Client: The target is a helix-turn-helix domain protein from Alphaproteobacteria: MSAPQIIRTPGGEELVVLPRAEYEALVDRADHQAEDADDTAIYDARKAELAAGGVVLPPEVSAAILRGESRLKAIRNWRDETQLHLNFKTGISQGYLSDLESGRRTGTPETIAKLAQALNVPVEWLS

The starting nanobody, numbered sequentially, is: QVQLQESGGGLVQAGGSLRLSCAASGNSYSLDVLGWYRQAPGKEREFVAAINRGGNTDYADSVKGRFTISRDNAKNTVYLQMNSLKPEDTAVYYCASAGLKYWGQGTQVTVSS

A model of the two together, with the target as the first chain:
């Protein structure tokens, strides 16, 4: 690999002369960095779908689960629901909701069904 | 058992204010959260606001900044201060307890243009 040639113009500018193949390789590397960012987002969404047990979830929900949120919390936030409003609608206390979202407790099928109905999502999104 | 009684509804001009009250009698864990739903003619009932005994509140986006919910735990009474009223706020307003277990009879709010 030889050092690049430098050409000095009458105005004092320095121009770098590269083989066309080297210039095109630099451009391709820059383009692949942008494409790699998009591929990472797709990979993260697929990883979240597998963590959710193969159920297709909205991308925002899948991403939140991948970042460590419980499925219940991710879906509740996606619906713009507070624990207070969910308590009001379902009668399930905020303390119990907090326990379910932290994993300290596992919800009964009845409780999960109430939550799915109140959040207007299929029950399998919460199981 | 538990009874919820609303008061304070009426007719008001757009831009005006009303204050609704809901007095709860009886004792139930569902009174830990009290709140308001409203229903306009031909529309589904919609959430307005809720408050717990600790004073935490939640509001529907359509009323945020205009309505304020508060409660007096000693009187077991919840209040809805409604400011900057619009014709779209016209509805029957219902007080309800957690789990929507108990409901009041409703109070009519009419906002004229």
């Amino acid at each position: 690999m030889s050092a690049p040639q430098i050409i000095r113009t009458p105005g004092g500018e320095e121009l770098v002369v590269l083989p066309r193949a080297e210039y095109e390789a630099l451009v391709d590397r820059a383009d692949h960095q942008a494409e790699d960012a998009d591929d990472t987002a797709i990979y993260d969404a697929r990883k979240a779908e597998l963590a959710a047990g193969g159920v297709v979830l909205p991308p925002e929900v899948s991403a939140a689960i991948l970042r460590g949120e419980s499925r219940l919390k991710a879906i509740r936030n996606w619906r713009d629901e507070t624990q207070l409003h969910l308590n009001f609608k379902t009668g399930i206390s905020q303390g119990y909701l907090s326990d379910l979202e932290s994993g300290r407790r596992t919800g009964t099928p009845e409780t999960i069904a109430k939550l799915a109905q109140a959040l207007n999502v299929p029950v399998e999104w919460l199981s | 058992q538990v009874q919820l009684q609303e008061s304070g509804g009426g007719l008001v001009q757009a831009g005006g204010s009303l204050r609704l009250s809901c007095a709860a009698s009886g004792n139930s864990y569902s009174l830990d959260v009290l709140g308001w739903y409203r229903q306009a003619p031909g529309k589904e009932r919609e959430f307005v606001a809720a408050i717990n005994r600790g004073g935490n509140t939640d509001y529907a986006d359509s009323v945020k900044g205009r309505f304020t919910i508060s409660r007096d735990n000693a009187k077991n009474t919840v209040y809805l201060q409604m400011n900057s009223l619009k014709p779209e706020d016209t509805a029957v307003y219902y007080c309800a307890s957690a789990g929507l277990k108990y409901w009041g009879q409703g109070t009519q709010v009419t906002v004229s243009s």

Consultant: Every structure and binding effect here is computed, reflecting a model's judgment of the interface rather than a measurement.

Client: What does Gly99Asn in the nanobody's CDR3 do?

Consultant: Predicted binding is greatly reduced. Gly99 makes a backbone-to-backbone hydrogen bond with Phe88, in a target helix, and with asparagine the complex cannot be modelled reliably. Glycine may permit a close approach or backbone bend that a side chain hinders. The starting sequence remains the working design.

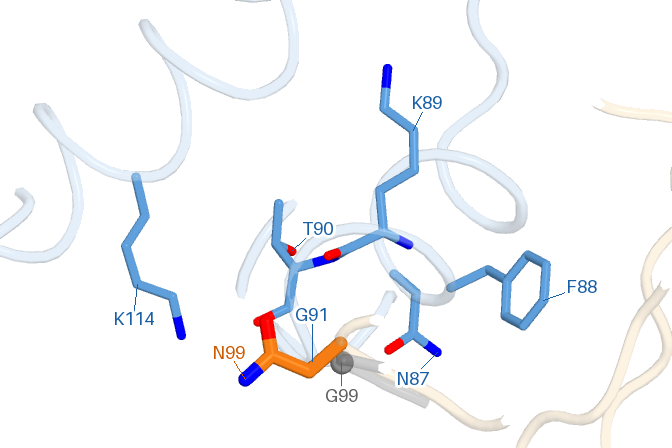
Gly99Asn near target Phe88, Thr90 and Gly91, with old side chains gray, new ones orange and target residues blue. In every panel, a dashed line is a polar contact in that particular model; the text goes by what most predictions agree on, which may be fewer bonds.

Client: And Ser97Arg, in the same loop?

Consultant: It is expected to reduce affinity, so serine stays. Ser97 only grazes target Phe88, and the arginine candidate has no dependable binding geometry. So faint an original contact does not explain the loss.

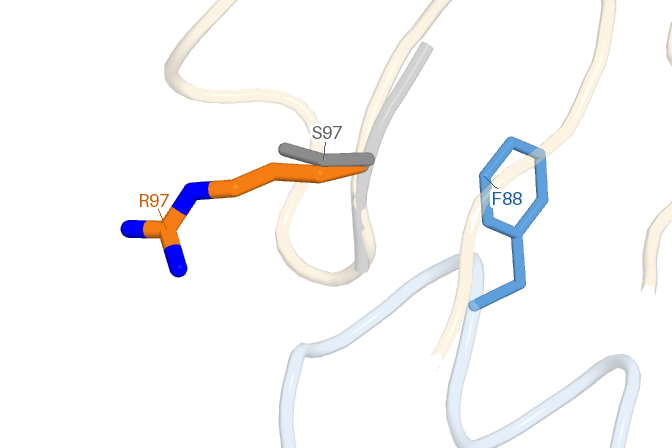
Ser97Arg beside target Phe88.

Client: How does Val33Ile in CDR1 fare?

Consultant: Predicted binding is reduced, and valine is retained. Val33 rests against target Leu84 and Phe88, whereas the isoleucine candidate's placement is uncertain. Both side chains are hydrophobic and branched, so the extra carbon may simply fit poorly.

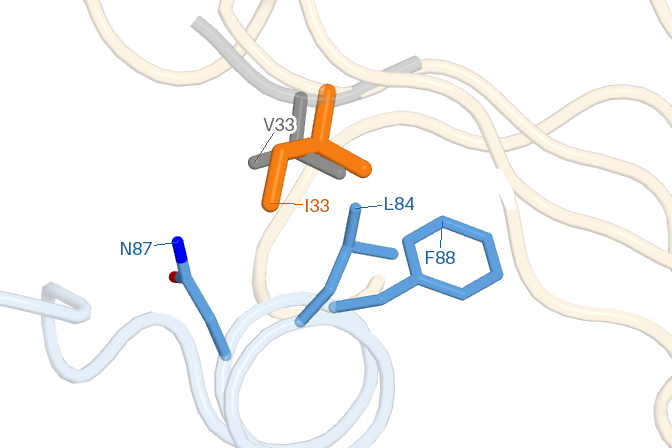
Val33Ile among target Leu84, Asn87 and Phe88.

Client: What about Asp58Arg in CDR2?

Consultant: Expected affinity falls sharply, and the mutation is dropped. Asp58 hydrogen-bonds to Thr82 in a target loop and lies against both that residue and Leu84. No convincing complex emerges with arginine, whose length or positive charge may suit this spot badly.

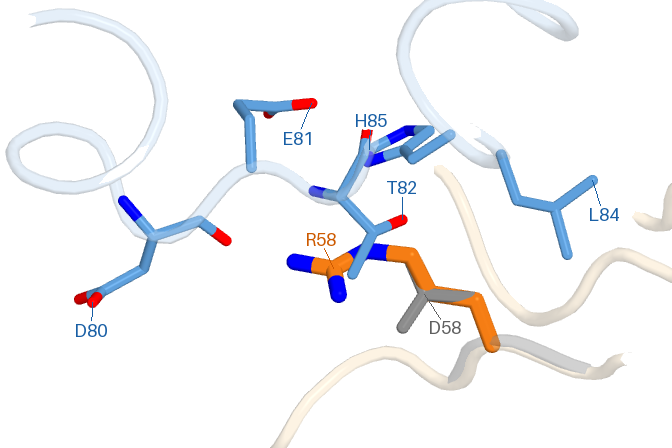
Asp58Arg, overlaid on the earlier design's pose, near target Thr82, Leu84 and His85.

Client: Suppose Gly35Leu, Ala50Val, Ala96Val and Gly99Asp come together.

Consultant: Predicted binding is much reduced, so none is kept. All the original residues border target Phe88: Gly35 brushes it, both alanines press against it, and Gly99 bonds to its backbone. The candidate has no reliable fit. Enlarging them all plausibly crowds out the ring, though no single mutation can be blamed.

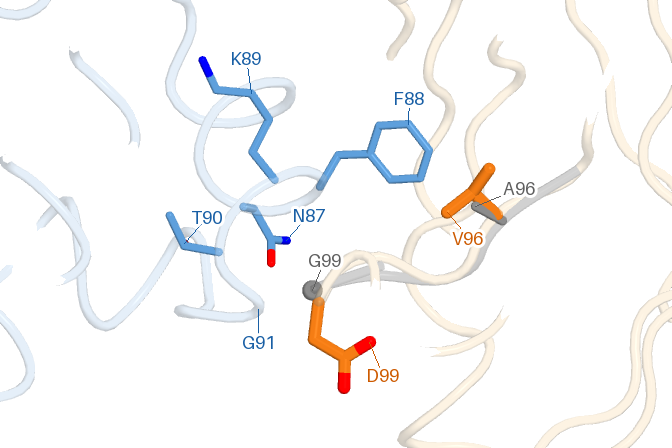
Gly99Asp and Ala96Val, superimposed on the earlier pose, around target Asn87 through Gly91.

Client: What happens with Val33Thr?

Consultant: This is expected to enhance affinity, and it becomes the working design. Threonine keeps valine's contact with target Phe88 and trades the Leu84 contact for a hydrogen bond to Asn87, while the nanobody's Asn52 now leans on Leu84. Threonine is roughly valine's shape with a hydroxyl replacing a methyl, which probably lets it serve both the ring and its polar neighbor without extra bulk.

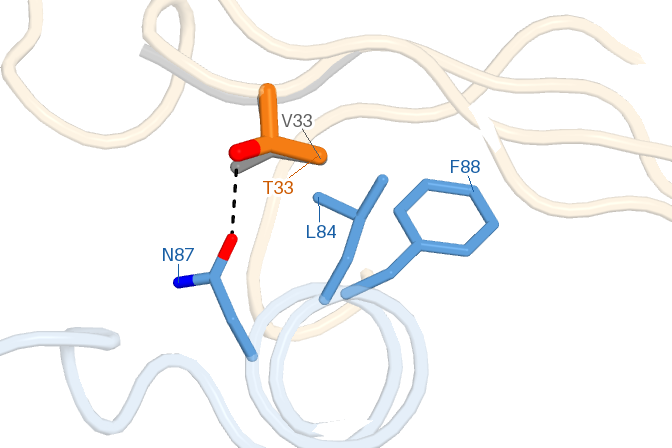
Val33Thr with target Leu84, Asn87 and Phe88.

Client: How about Asn52Tyr, Asp58Gln, Ala96Lys and Gly99Trp?

Consultant: Together they greatly reduce predicted binding and are discarded. Beforehand, Asn52 hydrogen-bonds to target Gln94, Asp58 to Thr82, and Ala96 and Gly99 engage Phe88. Afterward, the nanobody cannot be placed with confidence. Lost polar pairings and added bulk could both contribute.

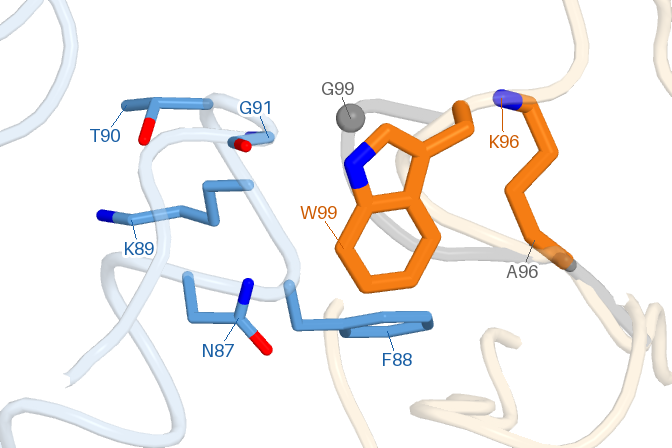
Gly99Trp and Ala96Lys, laid onto the earlier pose, near target Asn87 through Gly91.

Client: What does Gly99Ser do?

Consultant: Predicted binding is reduced, so glycine stays. Serine preserves the backbone hydrogen bond to target Phe88, and the contacts therefore do not account for the drop. Even a small side chain may strain a loop shape that comes easily to glycine.

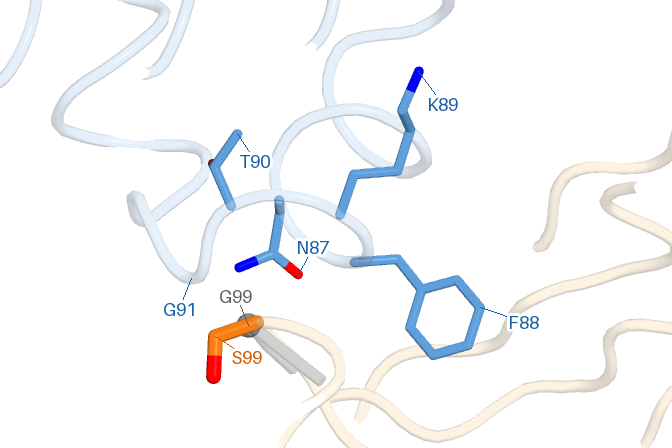
Gly99Ser alongside target Asn87 through Gly91.

Client: And Gly99Asp by itself?

Consultant: Affinity is expected to fall, and the working design stands. Aspartate keeps the backbone bond to target Phe88, adds contact with Thr90 and Gly91, and forms a salt bridge with Lys114. Those additions look attractive, but apparently do not repay the cost of replacing glycine.

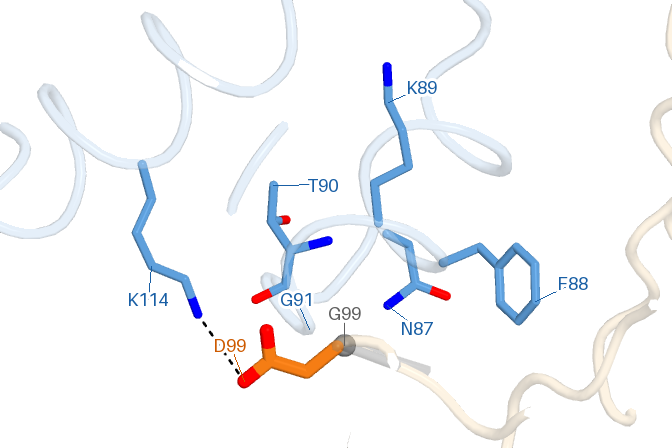
Gly99Asp with target Phe88, Thr90, Gly91 and Lys114.

Client: What comes of Leu34Thr, Gly35Arg, Asn52Phe and Gly99Lys?

Consultant: A large reduction in predicted binding rules out the set, and the modelled arrangement is unreliable. Leu34 and Gly35 originally skim target Phe88, while Gly99 bonds to its backbone. Phenylalanine cannot reproduce Asn52's side-chain hydrogen bond to target Gln94, and long charged residues near Phe88 may clash, but these effects cannot be separated.

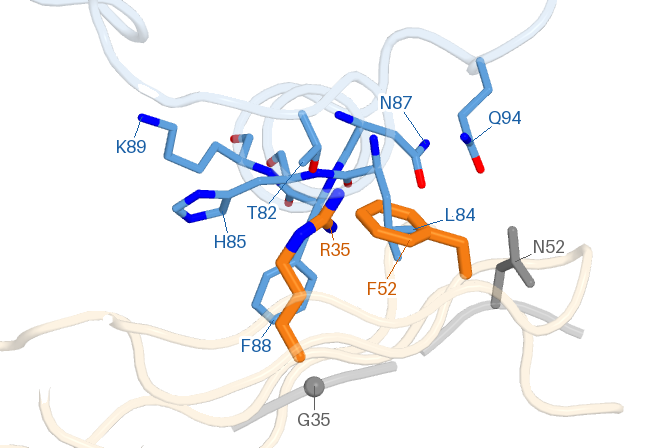
Gly35Arg and Asn52Phe, overlaid on the earlier pose, near target Leu84, Phe88 and Gln94.

Client: What about Ala98Trp in CDR3?

Consultant: It is expected to reduce affinity severely, so alanine remains. Ala98 lightly touches target Asn87, Phe88 and Gly91, and tryptophan yields no trustworthy complex. Light contact need not mean spare room: the large indole may hold the loop away from the target.

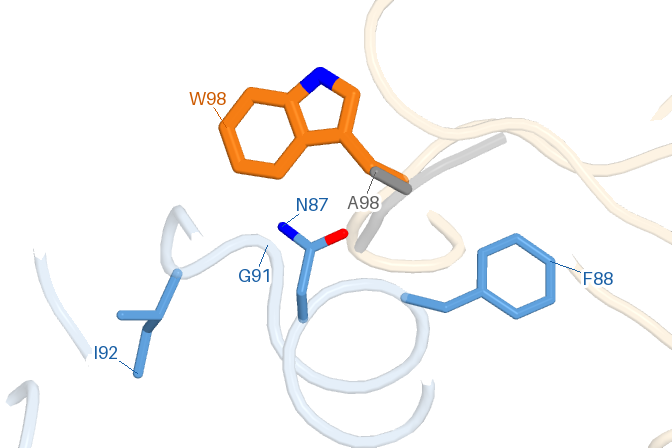
Ala98Trp near target Asn87, Phe88, Gly91 and Ile92.

Client: And Gly35Tyr in CDR1?

Consultant: Predicted binding is strongly reduced, and this candidate is set aside. Gly35 has only a glancing contact with target Phe88, yet tyrosine leaves the binding position unresolved. Glycine's likely contribution is empty space for the target's ring, which a tyrosine would compete for.

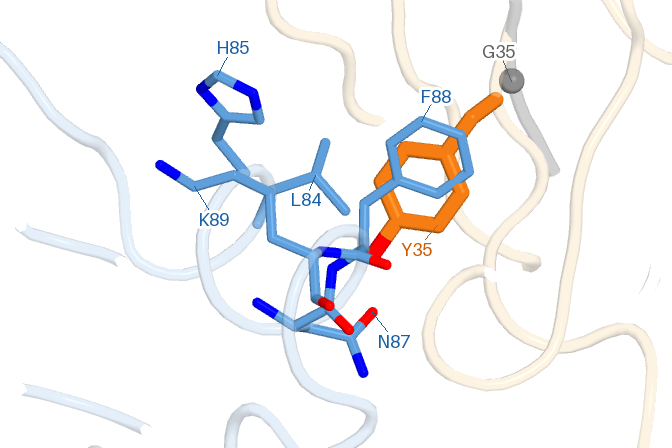
Gly35Tyr, superimposed on the earlier pose, beside target Leu84, His85 and Phe88.

Client: How does Asp58Thr turn out?

Consultant: Predicted binding is improved, and Thr58 joins Thr33 in the working design. Aspartate hydrogen-bonds to target Thr82, whereas threonine in this model sits against Leu84 and His85 on the helix. A compact, uncharged side chain bearing a methyl group seems to suit that surface better than either aspartate or arginine.

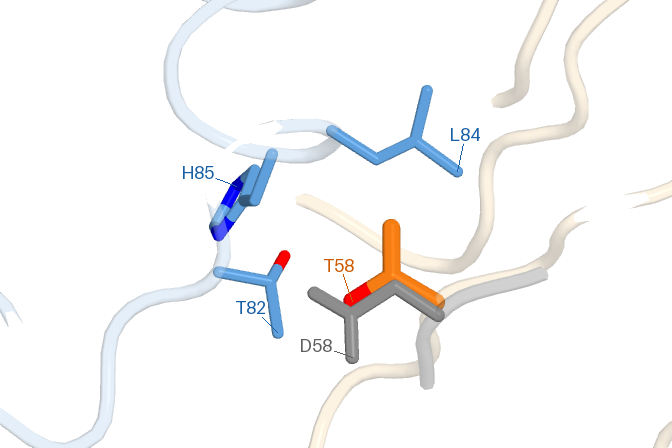
Asp58Thr with target Thr82, Leu84 and His85.

Client: What does Asn56Asp in CDR2 change?

Consultant: Predicted binding is essentially unchanged, and the mutation is not adopted. Asparagine and aspartate both just brush target Leu84. They are similar in size, and this peripheral position appears indifferent to the added charge.

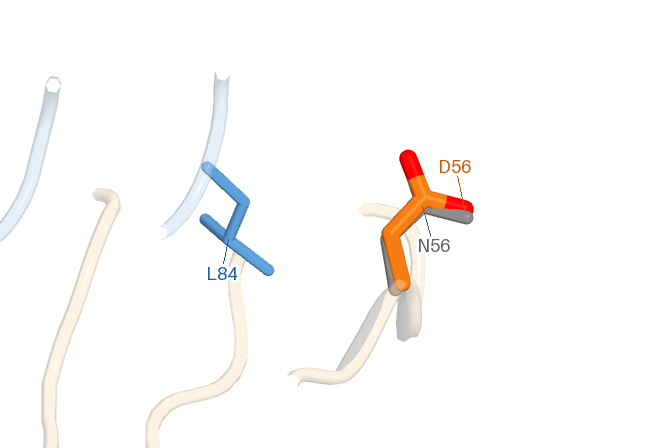
Asn56Asp beside target Leu84.

Client: What about Gly99Asp now that Thr58 is present?

Consultant: Here it is expected to reduce affinity greatly, so Gly99 stays. Glycine supplies its usual backbone bond to target Phe88, but the aspartate candidate has no credible docked structure. The salt bridge modelled earlier is evidently nothing to rely on.

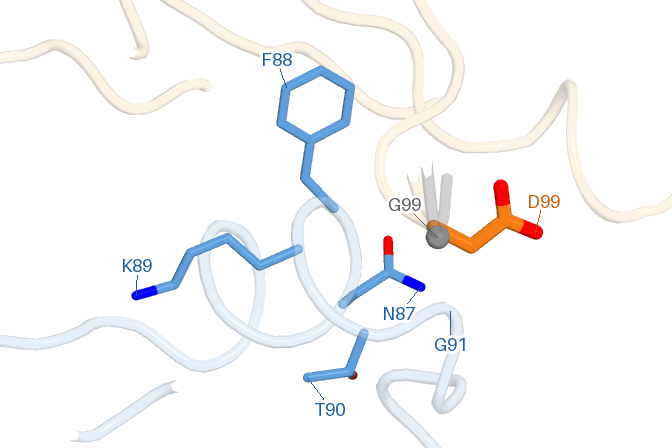
Gly99Asp, laid onto the earlier pose, near target Asn87 through Gly91.

Client: And Leu34Ile, Gly35Ala, Ser97Asp and Gly99Thr together?

Consultant: Predicted binding drops steeply, and none carries forward. The first three positions originally graze target Phe88, and Gly99 bonds to it; the mutated nanobody has no well-defined placement. Losing both glycines is a plausible cause, although this combination cannot establish that.

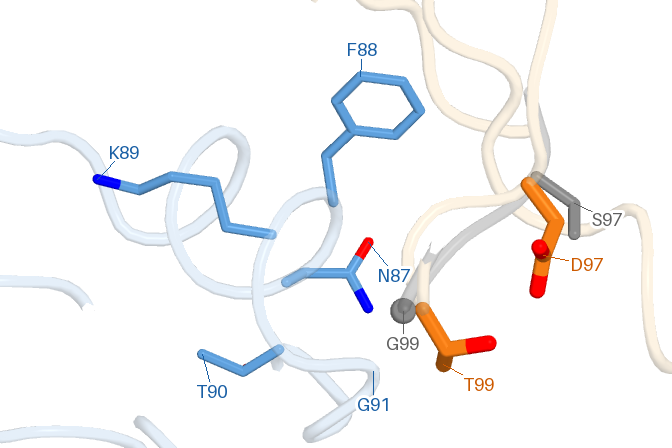
Gly99Thr and Ser97Asp, overlaid on the earlier pose, near target Asn87 through Gly91.

Client: What is the effect of Thr33Ile?

Consultant: Expected affinity is greatly reduced, so threonine is kept. Isoleucine lies against target Leu84, Asn87 and Phe88, but lacks the hydroxyl that hydrogen-bonds to Asn87. Since it also trails valine, both the missing bond and its greater size probably matter.

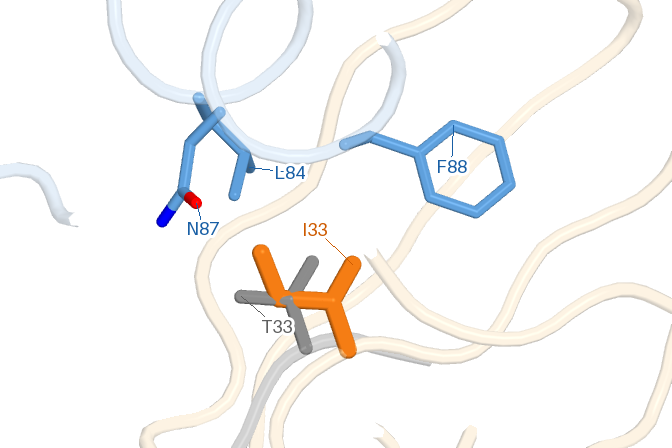
Thr33Ile among target Leu84, Asn87 and Phe88.

Client: What about Tyr29Ser, Gly54Asp, Asn56Asp and Lys101Asp, spread across the CDRs?

Consultant: The combination is expected to enhance affinity, and all four enter the working design. Positions 29, 54 and 101 make no persistent target contact before or after, and position 56 still only skims target Leu84. The nanobody's Leu100, however, gains contact with target Lys89. A more negative nanobody might complement nearby target lysines, or its loops might settle differently. The contacts do not identify a cause, and Asn56Asp alone makes no predicted difference.

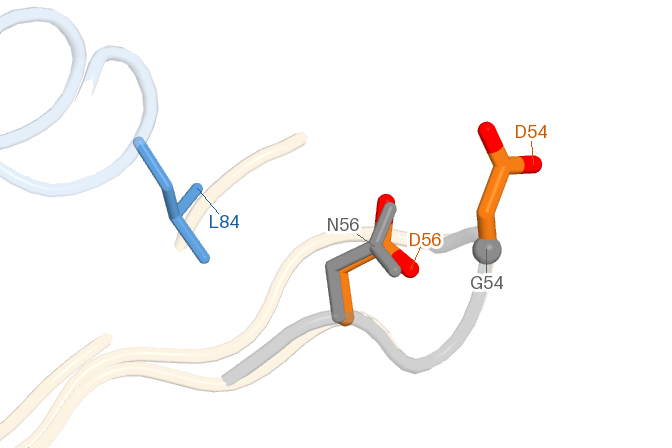
Asn56Asp and Gly54Asp with target Leu84.

Client: How does Ser97Arg fare on this background?

Consultant: Predicted binding is about unchanged, and serine is retained. Arginine, like serine, makes only marginal contact with target Phe88, while the nanobody's Ala98 settles against Asn87 and Phe88 to no evident benefit. Given the predicted loss in the starting sequence, tolerance for arginine seems to depend on the rest of the nanobody.

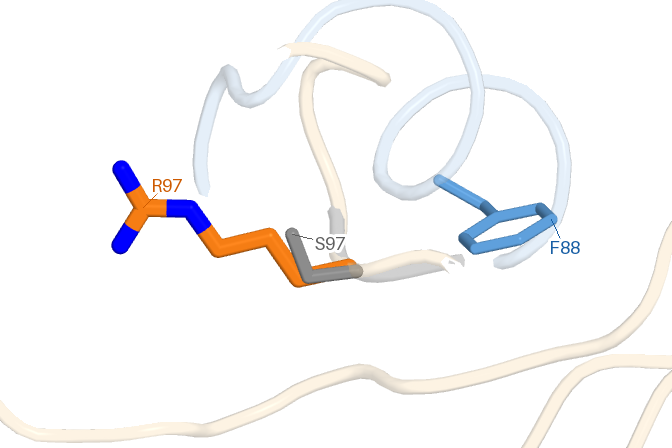
Ser97Arg next to target Phe88.

Client: Which design is best overall?

Consultant: The one carrying Tyr29Ser, Val33Thr, Gly54Asp, Asn56Asp, Asp58Thr and Lys101Asp. Its predicted binding is greatly improved over the start, though confidence in the modelled interface is only moderate.

Its sequence is: QVQLQESGGGLVQAGGSLRLSCAASGNSSSLDTLGWYRQAPGKEREFVAAINRDGDTTYADSVKGRFTISRDNAKNTVYLQMNSLKPEDTAVYYCASAGLDYWGQGTQVTVSS

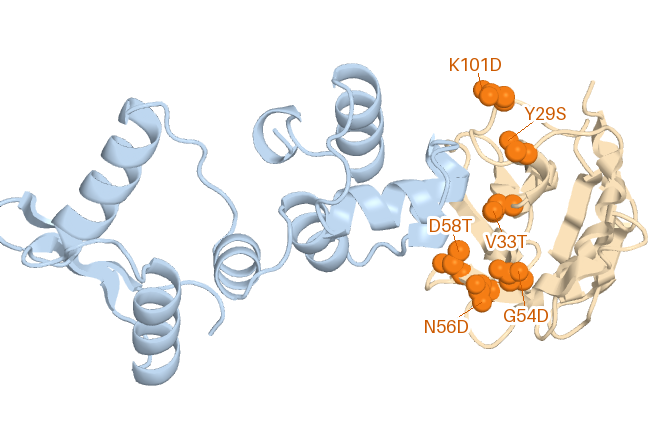
The whole final complex, with the target pale blue, the nanobody pale orange and side chains that differ from the start as orange spheres.

Client: So what does this target want from a binder?

Consultant: The predictions favor a pocket around target Phe88, lined by the nanobody's Thr33, Ala50, Ala96 and Leu100 and its framework aromatics Tyr37 and Phe47. Phe47 also meets target His85, and Leu100 reaches Lys89. Glycine is preferred at 99, where the backbone bonds to Phe88, and small residues appear safest at 35 and 98.

Around that pocket, they favor compact polar side chains. In the final model, the nanobody's Thr33 hydrogen-bonds to target Asn87, Asn52 to Gln94, and Thr58 to Thr82, a bond absent when Thr58 first appears. All three also touch target Leu84, and Thr58 contacts His85. The peripheral acidic residues are supported only as a group, together with Ser29.

The predictions argue against large aromatics at 35 or 98, isoleucine at 33, arginine at 58, and replacing Gly99, even with a residue that offers a salt bridge.